User: The target is a beta/gamma crystallin from Bosea.

Target sequence: MIKAIYALMLLLAGAQLAQAQFVQPRLNVNAGKATPIRSFFNCQTDAIQAVSGTASHGSISTRQVTQYRCGNRTQRAVVADYTRHPGYRGPDEAFIYWGGNAQIRVHLNVQ

Starting binder sequence: QKPMNDEEFEKVRKEVKKKIKEYHLDKDPEMQQRFAAFVKQGRALPPSQRRQFVKEFEQIVRGQFGLFQ

Predicted starting complex, target first:
Amino acid sequence: MIKAIYALMLLLAGAQLAQAQFVQPRLNVNAGKATPIRSFFNCQTDAIQAVSGTASHGSISTRQVTQYRCGNRTQRAVVADYTRHPGYRGPDEAFIYWGGNAQIRVHLNVQ
Amino acid sequence: QKPMNDEEFEKVRKEVKKKIKEYHLDKDPEMQQRFAAFVKQGRALPPSQRRQFVKEFEQIVRGQFGLFQ
Repeated sequence: MIKAIYALMLLLAGAQLAQAQFVQPRLNVNAGKATPIRSFFNCQTDAIQAVSGTASHGSISTRQVTQYRCGNRTQRAVVADYTRHPGYRGPDEAFIYWGGNAQIRVHLNVQ
Repeated sequence: QKPMNDEEFEKVRKEVKKKIKEYHLDKDPEMQQRFAAFVKQGRALPPSQRRQFVKEFEQIVRGQFGLFQ
């Protein structure tokens, strides 16, 4: 009984790890100044999104901008910028949090 | 979850593309890249995994672009 319960728990944990995810293409970024990697905007409301993030070998900062998006020349947006740690080149991962319960993983290649 | 066969996935693809165009995002470089990746990956997935995959895509584009709200 107990051994069967442990085996079932291990199978369920493995199944959760095998869930399909939408994978975004790896972005090439230069090792220079902060590089914009994502823009966030609401086409329906023009509302400013609450955006934050982290990176393993760099940092994420945000700025409010006006962009031509959604057919709107004055669409308010938040841009997430990536800045590498000094001297780093190679792969990196950033996690960007927006709104209540969502995050996205961004795969970077720091050139 | 109920499997999503190729025909049903292609209907979802068309509905997503229609929404993208409705909001004038069909020429947006970030949306173009995102949609191309969605189509390529969705077509390659087994039917049993497509519904969760579509939900994740919609969550991302809802947050980043304000679609499907």

Expert: Every structure and binding outcome here comes from computation, with no experimental measurement behind it.

User: The first step is Q64R. Binder Gln64, in helix 3, packs against target Phe40 and hydrogen-bonds to the backbones of Ser39 and Phe41. What happens?

Expert: Computed binding goes down sharply, and no reliable bound arrangement emerges. A longer, positive side chain may fit poorly beside this target strand, which carries Arg38.

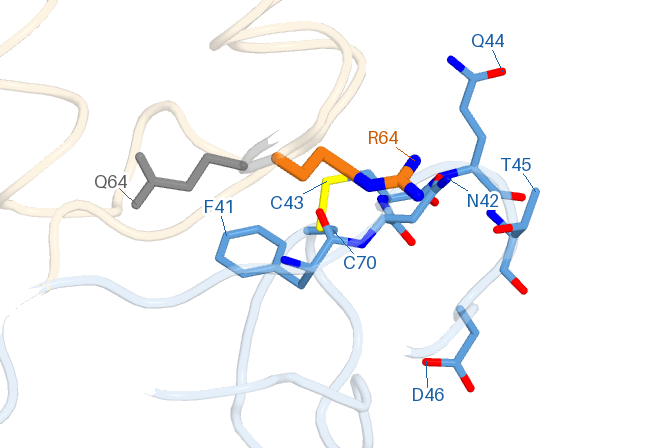
Q64R, overlaid on the template's pose near target Phe41, Asn42 and Cys43, with the old side chain gray, the new one orange and target residues blue. In every panel, a dashed line is a polar contact in that particular model; only those that persist from model to model count as bonds in the text.

User: What about Q33R? Binder Gln33, in helix 2, rests on target Pro25.

Expert: Predicted affinity is lower. The binder's placement becomes uncertain, so I can only suggest that arginine sits less comfortably against the nonpolar proline ring.

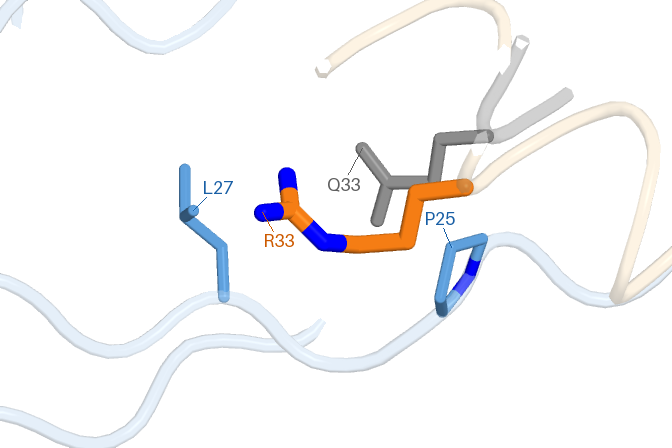
Q33R beside target Pro25 and Leu27.

User: And F65L? Binder Phe65, late in helix 3, packs on target Phe41 and forms a backbone hydrogen bond with Cys43.

Expert: That brings a large predicted loss, with no dependable docking. Leucine is also hydrophobic, so that property alone seems insufficient here.

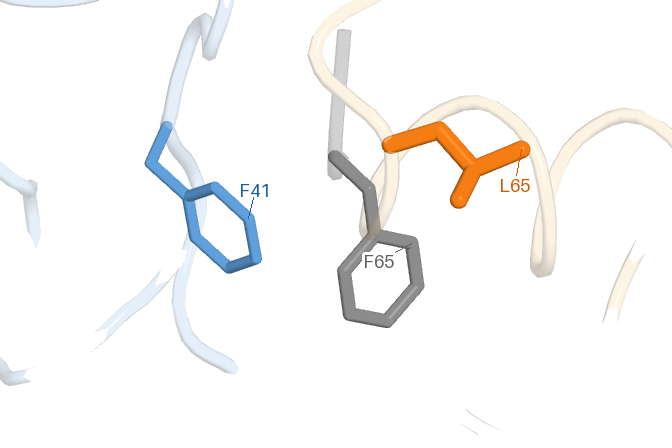
F65L beside target Phe41.

User: F68M changes a residue in the binder's tail that only grazes target Gln44. Does it matter?

Expert: The predicted effect is negative, and the complex is no longer modelled with confidence. So faint an original contact doesn't explain the loss.

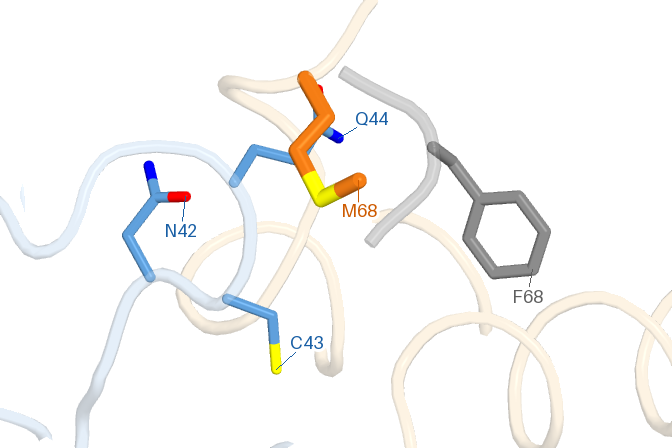
F68M, overlaid on the template's pose near target Asn42, Cys43 and Gln44.

User: How does Q64T fare, replacing the binder glutamine that meets target Ser39, Phe40 and Phe41?

Expert: Computed binding goes down, again without a trustworthy pose. Short, neutral threonine and long, charged arginine both lose, suggesting that glutamine's particular reach and polar tip matter.

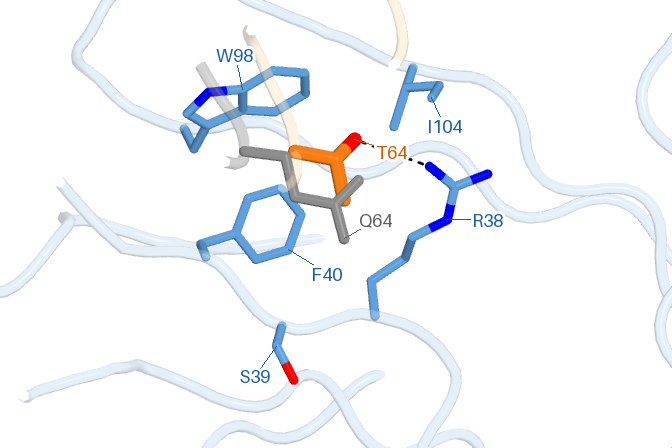
Q64T near target Ser39, Phe40 and Trp98.

User: Next come E56D and F65T together. In binder helix 3, Glu56 packs on target Gln21 and hydrogen-bonds to the Phe22 backbone, while Phe65 meets Phe41 and Cys43.

Expert: The pair gives a large predicted gain and becomes the template. Asp56 keeps the glutamate's contacts. Thr65 still packs on target Phe41, and its backbone now bonds to both Phe41 and Cys43. Binder Glu30 switches its salt bridge from target Arg69 to Arg38, Leu67 settles against target Cys43, and Arg34 loses a hydrogen bond to target Gln24.

Threonine favors extended backbones more than leucine does, which might help this strand-like pairing, but neither swap can be credited alone.

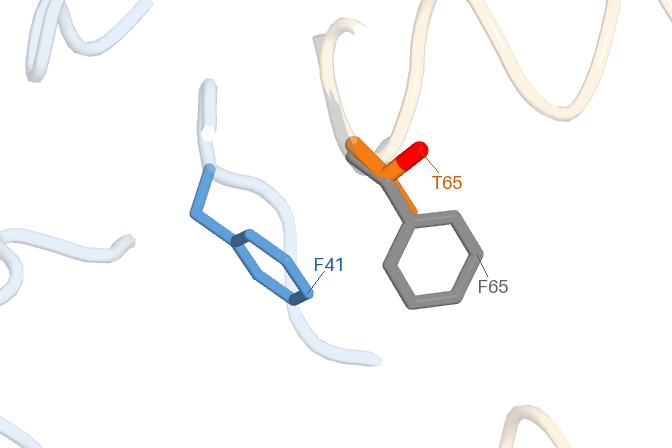
F65T beside target Phe41.

User: With those carried forward, what does F57W do? Binder Phe57, in helix 3, packs on target Phe22.

Expert: Predicted affinity is much lower. Trp57 still reaches target Phe22, but binder Arg34 loses that contact, and Asp56 lets go of target Gln21 and the Phe22 backbone. The larger ring probably crowds this loop out of place.

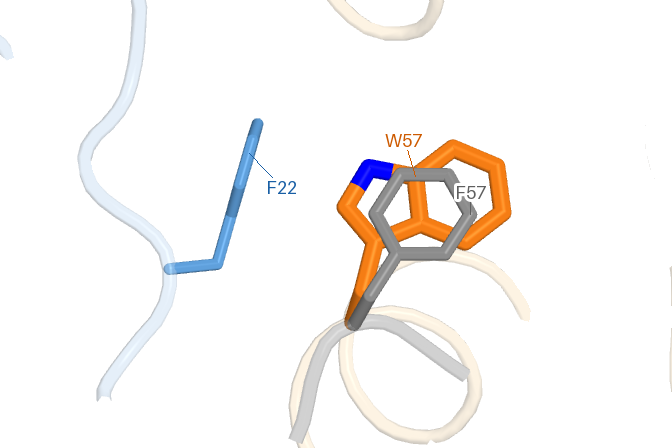
F57W beside target Phe22.

User: And I60V? Binder Ile60, in the same helix, touches target Phe22 and Ile104.

Expert: It is predicted to be harmless, with no real gain, so the template keeps isoleucine. Val60 retains target Ile104 but no longer reaches Phe22, while binder Phe53 replaces Leu45 and Gln49 against target Ala20. Other binder residues around Phe22 may make the lost contact dispensable.

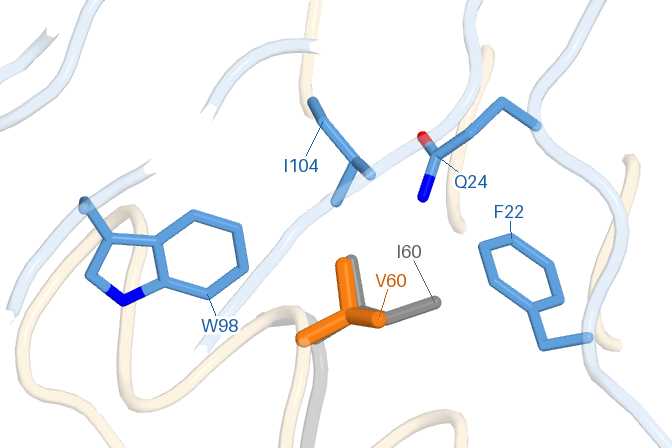
I60V among target Phe22, Gln24, Trp98 and Ile104.

User: What about Q41W? Binder Gln41, in helix 2, packs on target Phe22 and Val23 and hydrogen-bonds to the Val23 backbone.

Expert: Computed binding goes down steeply, leaving no convincing pose. Tryptophan is bulky and lacks glutamine's amide, so it likely disrupts both the fit and the hydrogen bond.

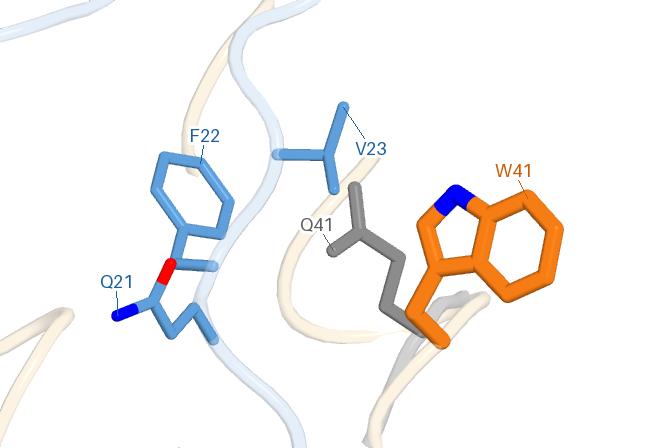
Q41W, overlaid on the template's pose near target Gln21, Phe22 and Val23.

User: Now R34K. Binder Arg34, in helix 2, packs on target Phe22 and lies near the like charge of target Arg38.

Expert: The predicted effect is strongly negative. Lys34 still touches target Phe22, but binder Glu30 loses its packing on target Arg38 and its bond to the Ser39 backbone, and binder Gly63 loses its bond to target Gln49. Lysine keeps the positive charge while apparently unsettling other contacts, though why is unclear.

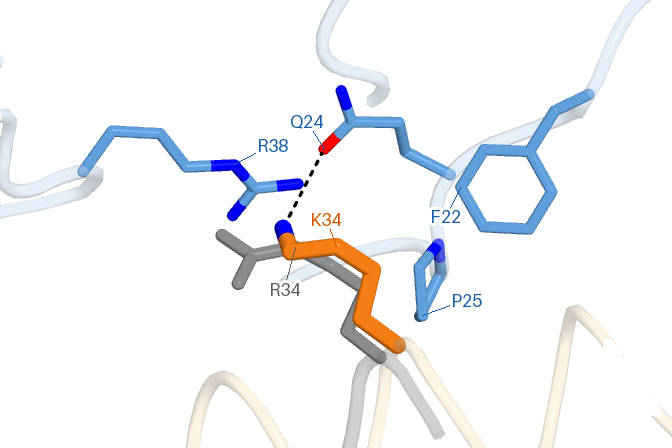
R34K near target Phe22, Gln24, Pro25 and Arg38.

User: How about Q64H with G66A? Binder Gln64 here packs on target Phe40 and Trp98 and pairs backbones with Phe41. The backbone of binder Gly66, just past helix 3, bonds to target Gln44.

Expert: Together they are predicted to be very harmful, and the binding arrangement becomes unreliable. Histidine may not match glutamine's reach, or alanine may restrict a bend that glycine allows. This step can't separate the two.

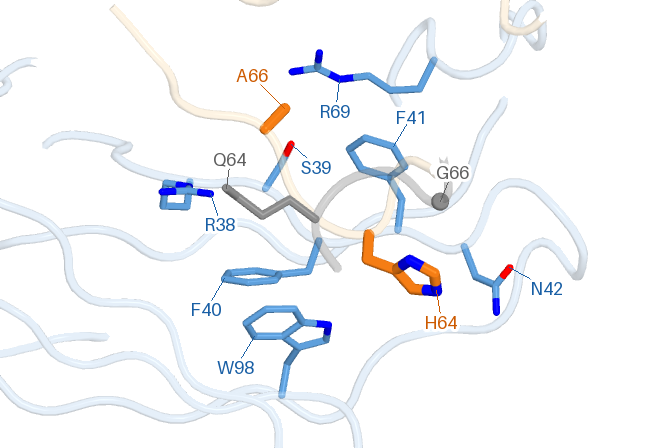
Q64H and G66A near target Phe40, Phe41, Asn42 and Trp98.

User: What does R34E do to the binder position that touches target Phe22 and faces Arg38?

Expert: Predicted affinity is higher, and Glu34 joins the template. It gives up target Phe22 but forms a salt bridge with Arg38. Binder Glu30 moves its own bridge to target Arg69 and adds contacts with Ser39. Turning repulsion into attraction is the likely benefit, something lysine cannot offer.

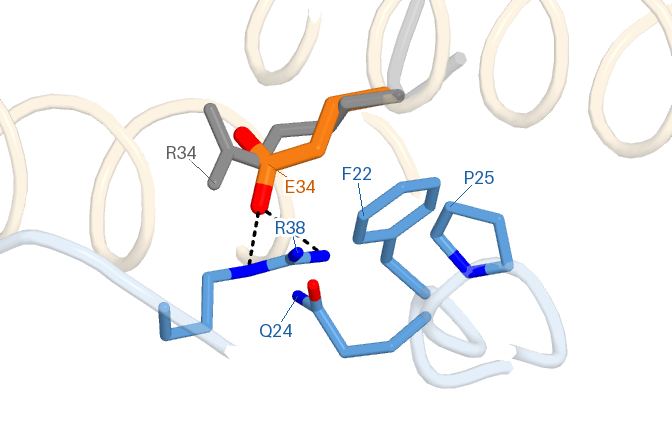
R34E near target Phe22, Gln24, Pro25 and Arg38.

User: And Q59R? Binder Gln59, in helix 3, has no lasting contact with the target.

Expert: Computed binding goes up, so this swap is carried forward too. Arg59 only brushes target Trp98, Ala102 and Gln103. Its length may help at the rim of the interface, but such light contacts don't establish the cause.

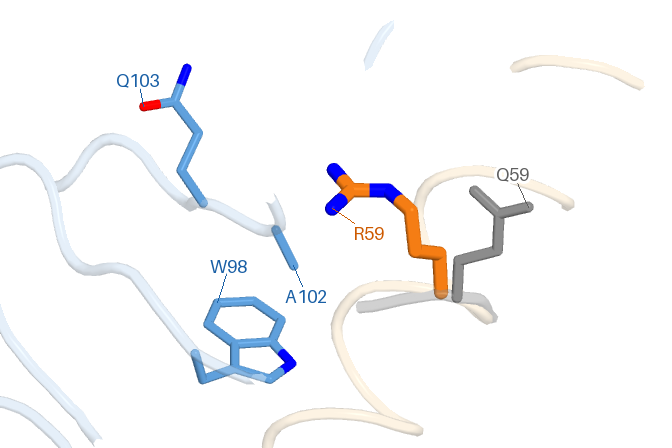
Q59R near target Trp98, Ala102 and Gln103.

User: What about G63A? The backbone of binder Gly63, in helix 3, hydrogen-bonds to target Gln49.

Expert: The result is a predicted loss. Ala63 packs on target Trp98, but the bond to target Gln49 disappears. Even a methyl group may prevent the close approach that bond needs.

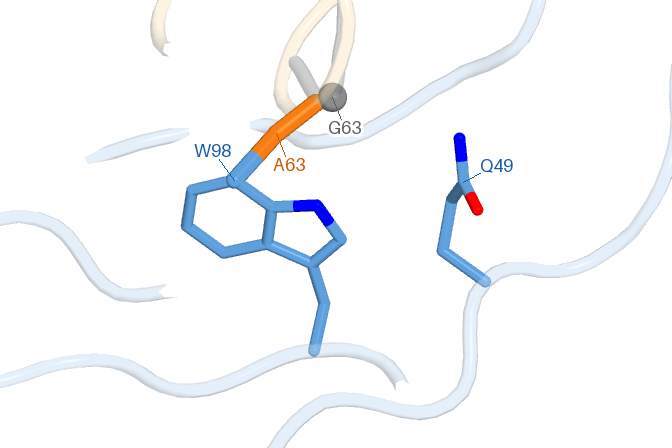
G63A near target Gln49 and Trp98.

User: How does F38L fare? Binder Phe38, in helix 2, makes only glancing contact with target Phe22.

Expert: Predicted affinity is lower. Leu38 skims target Phe22 just as lightly, so the contacts offer no explanation. The ring may instead support the binder's own fold.

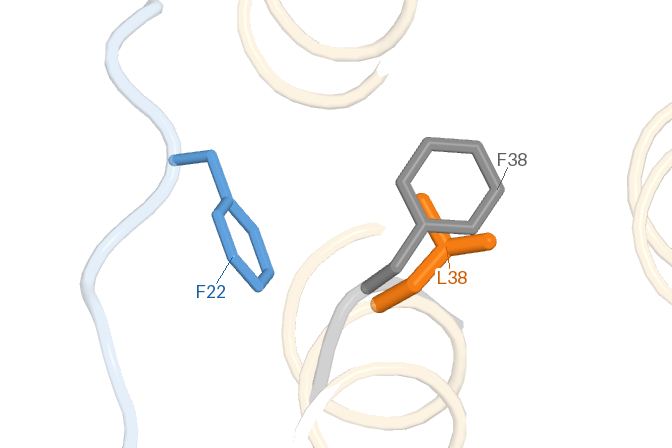
F38L beside target Phe22.

User: And Q33E with Q64L? Binder Gln33 rests on target Pro25, while Gln64 packs on Phe40 and pairs backbones with Phe41.

Expert: Computed binding goes down heavily. Glu33 nearly leaves target Pro25. Leu64 keeps the backbone bond and packs on target Arg38, Phe40 and Trp98, but binder Gln49 loses target Ala20, and binder Leu67 loses target Cys43. Either swap could be responsible, and the extra packing apparently doesn't compensate.

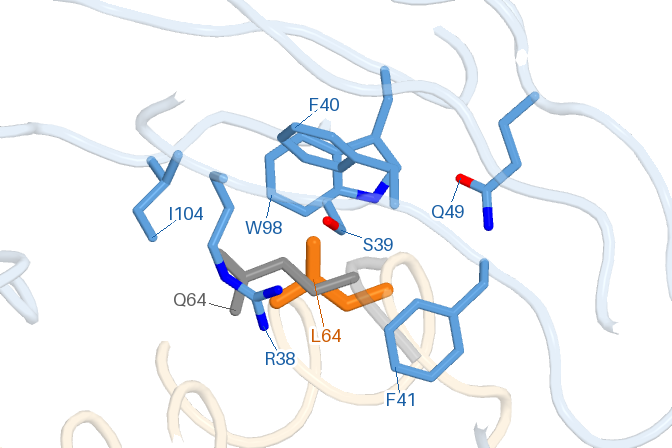
Q64L among target Arg38, Phe40, Phe41 and Trp98.

User: Which design comes out best?

Expert: The template carrying R34E, E56D, Q59R and F65T. Its predicted affinity is much higher than the starting binder's, and its interface is modelled with confidence.

Final binder sequence: QKPMNDEEFEKVRKEVKKKIKEYHLDKDPEMQQEFAAFVKQGRALPPSQRRQFVKDFERIVRGQTGLFQ

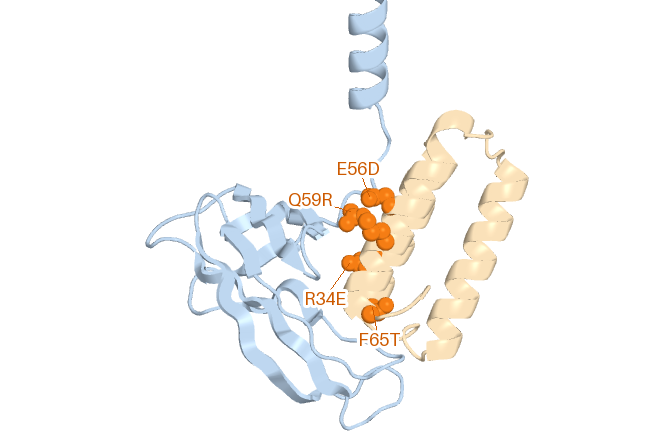
The final complex, with the target pale blue, the binder pale orange and side chains changed from the start as orange spheres.

User: What does this target want from a binder?

Expert: The predictions favor a close fit around target Phe22, with phenylalanine at binder position 57 and isoleucine or valine at 60. Binder Gln41 and Asp56 hydrogen-bond to that loop's backbone, and Gln33 rests on target Pro25.

They also favor backbone pairing with target Phe41 and Cys43 through binder Gln64 and Thr65, flanked by glycines at 63 and 66. Thr65 is supported only together with Asp56. Acidic side chains suit the target's arginines, with binder Glu34 meeting Arg38 and Asp28 meeting Arg69. Binder Arg59, Phe38 and Phe68 are preferred for less obvious reasons.

The predictions argue against tryptophan at binder positions 41 and 57, positive charge at 33 or 34, leucine at 65, a methyl group at 63, and every tested replacement of Gln64.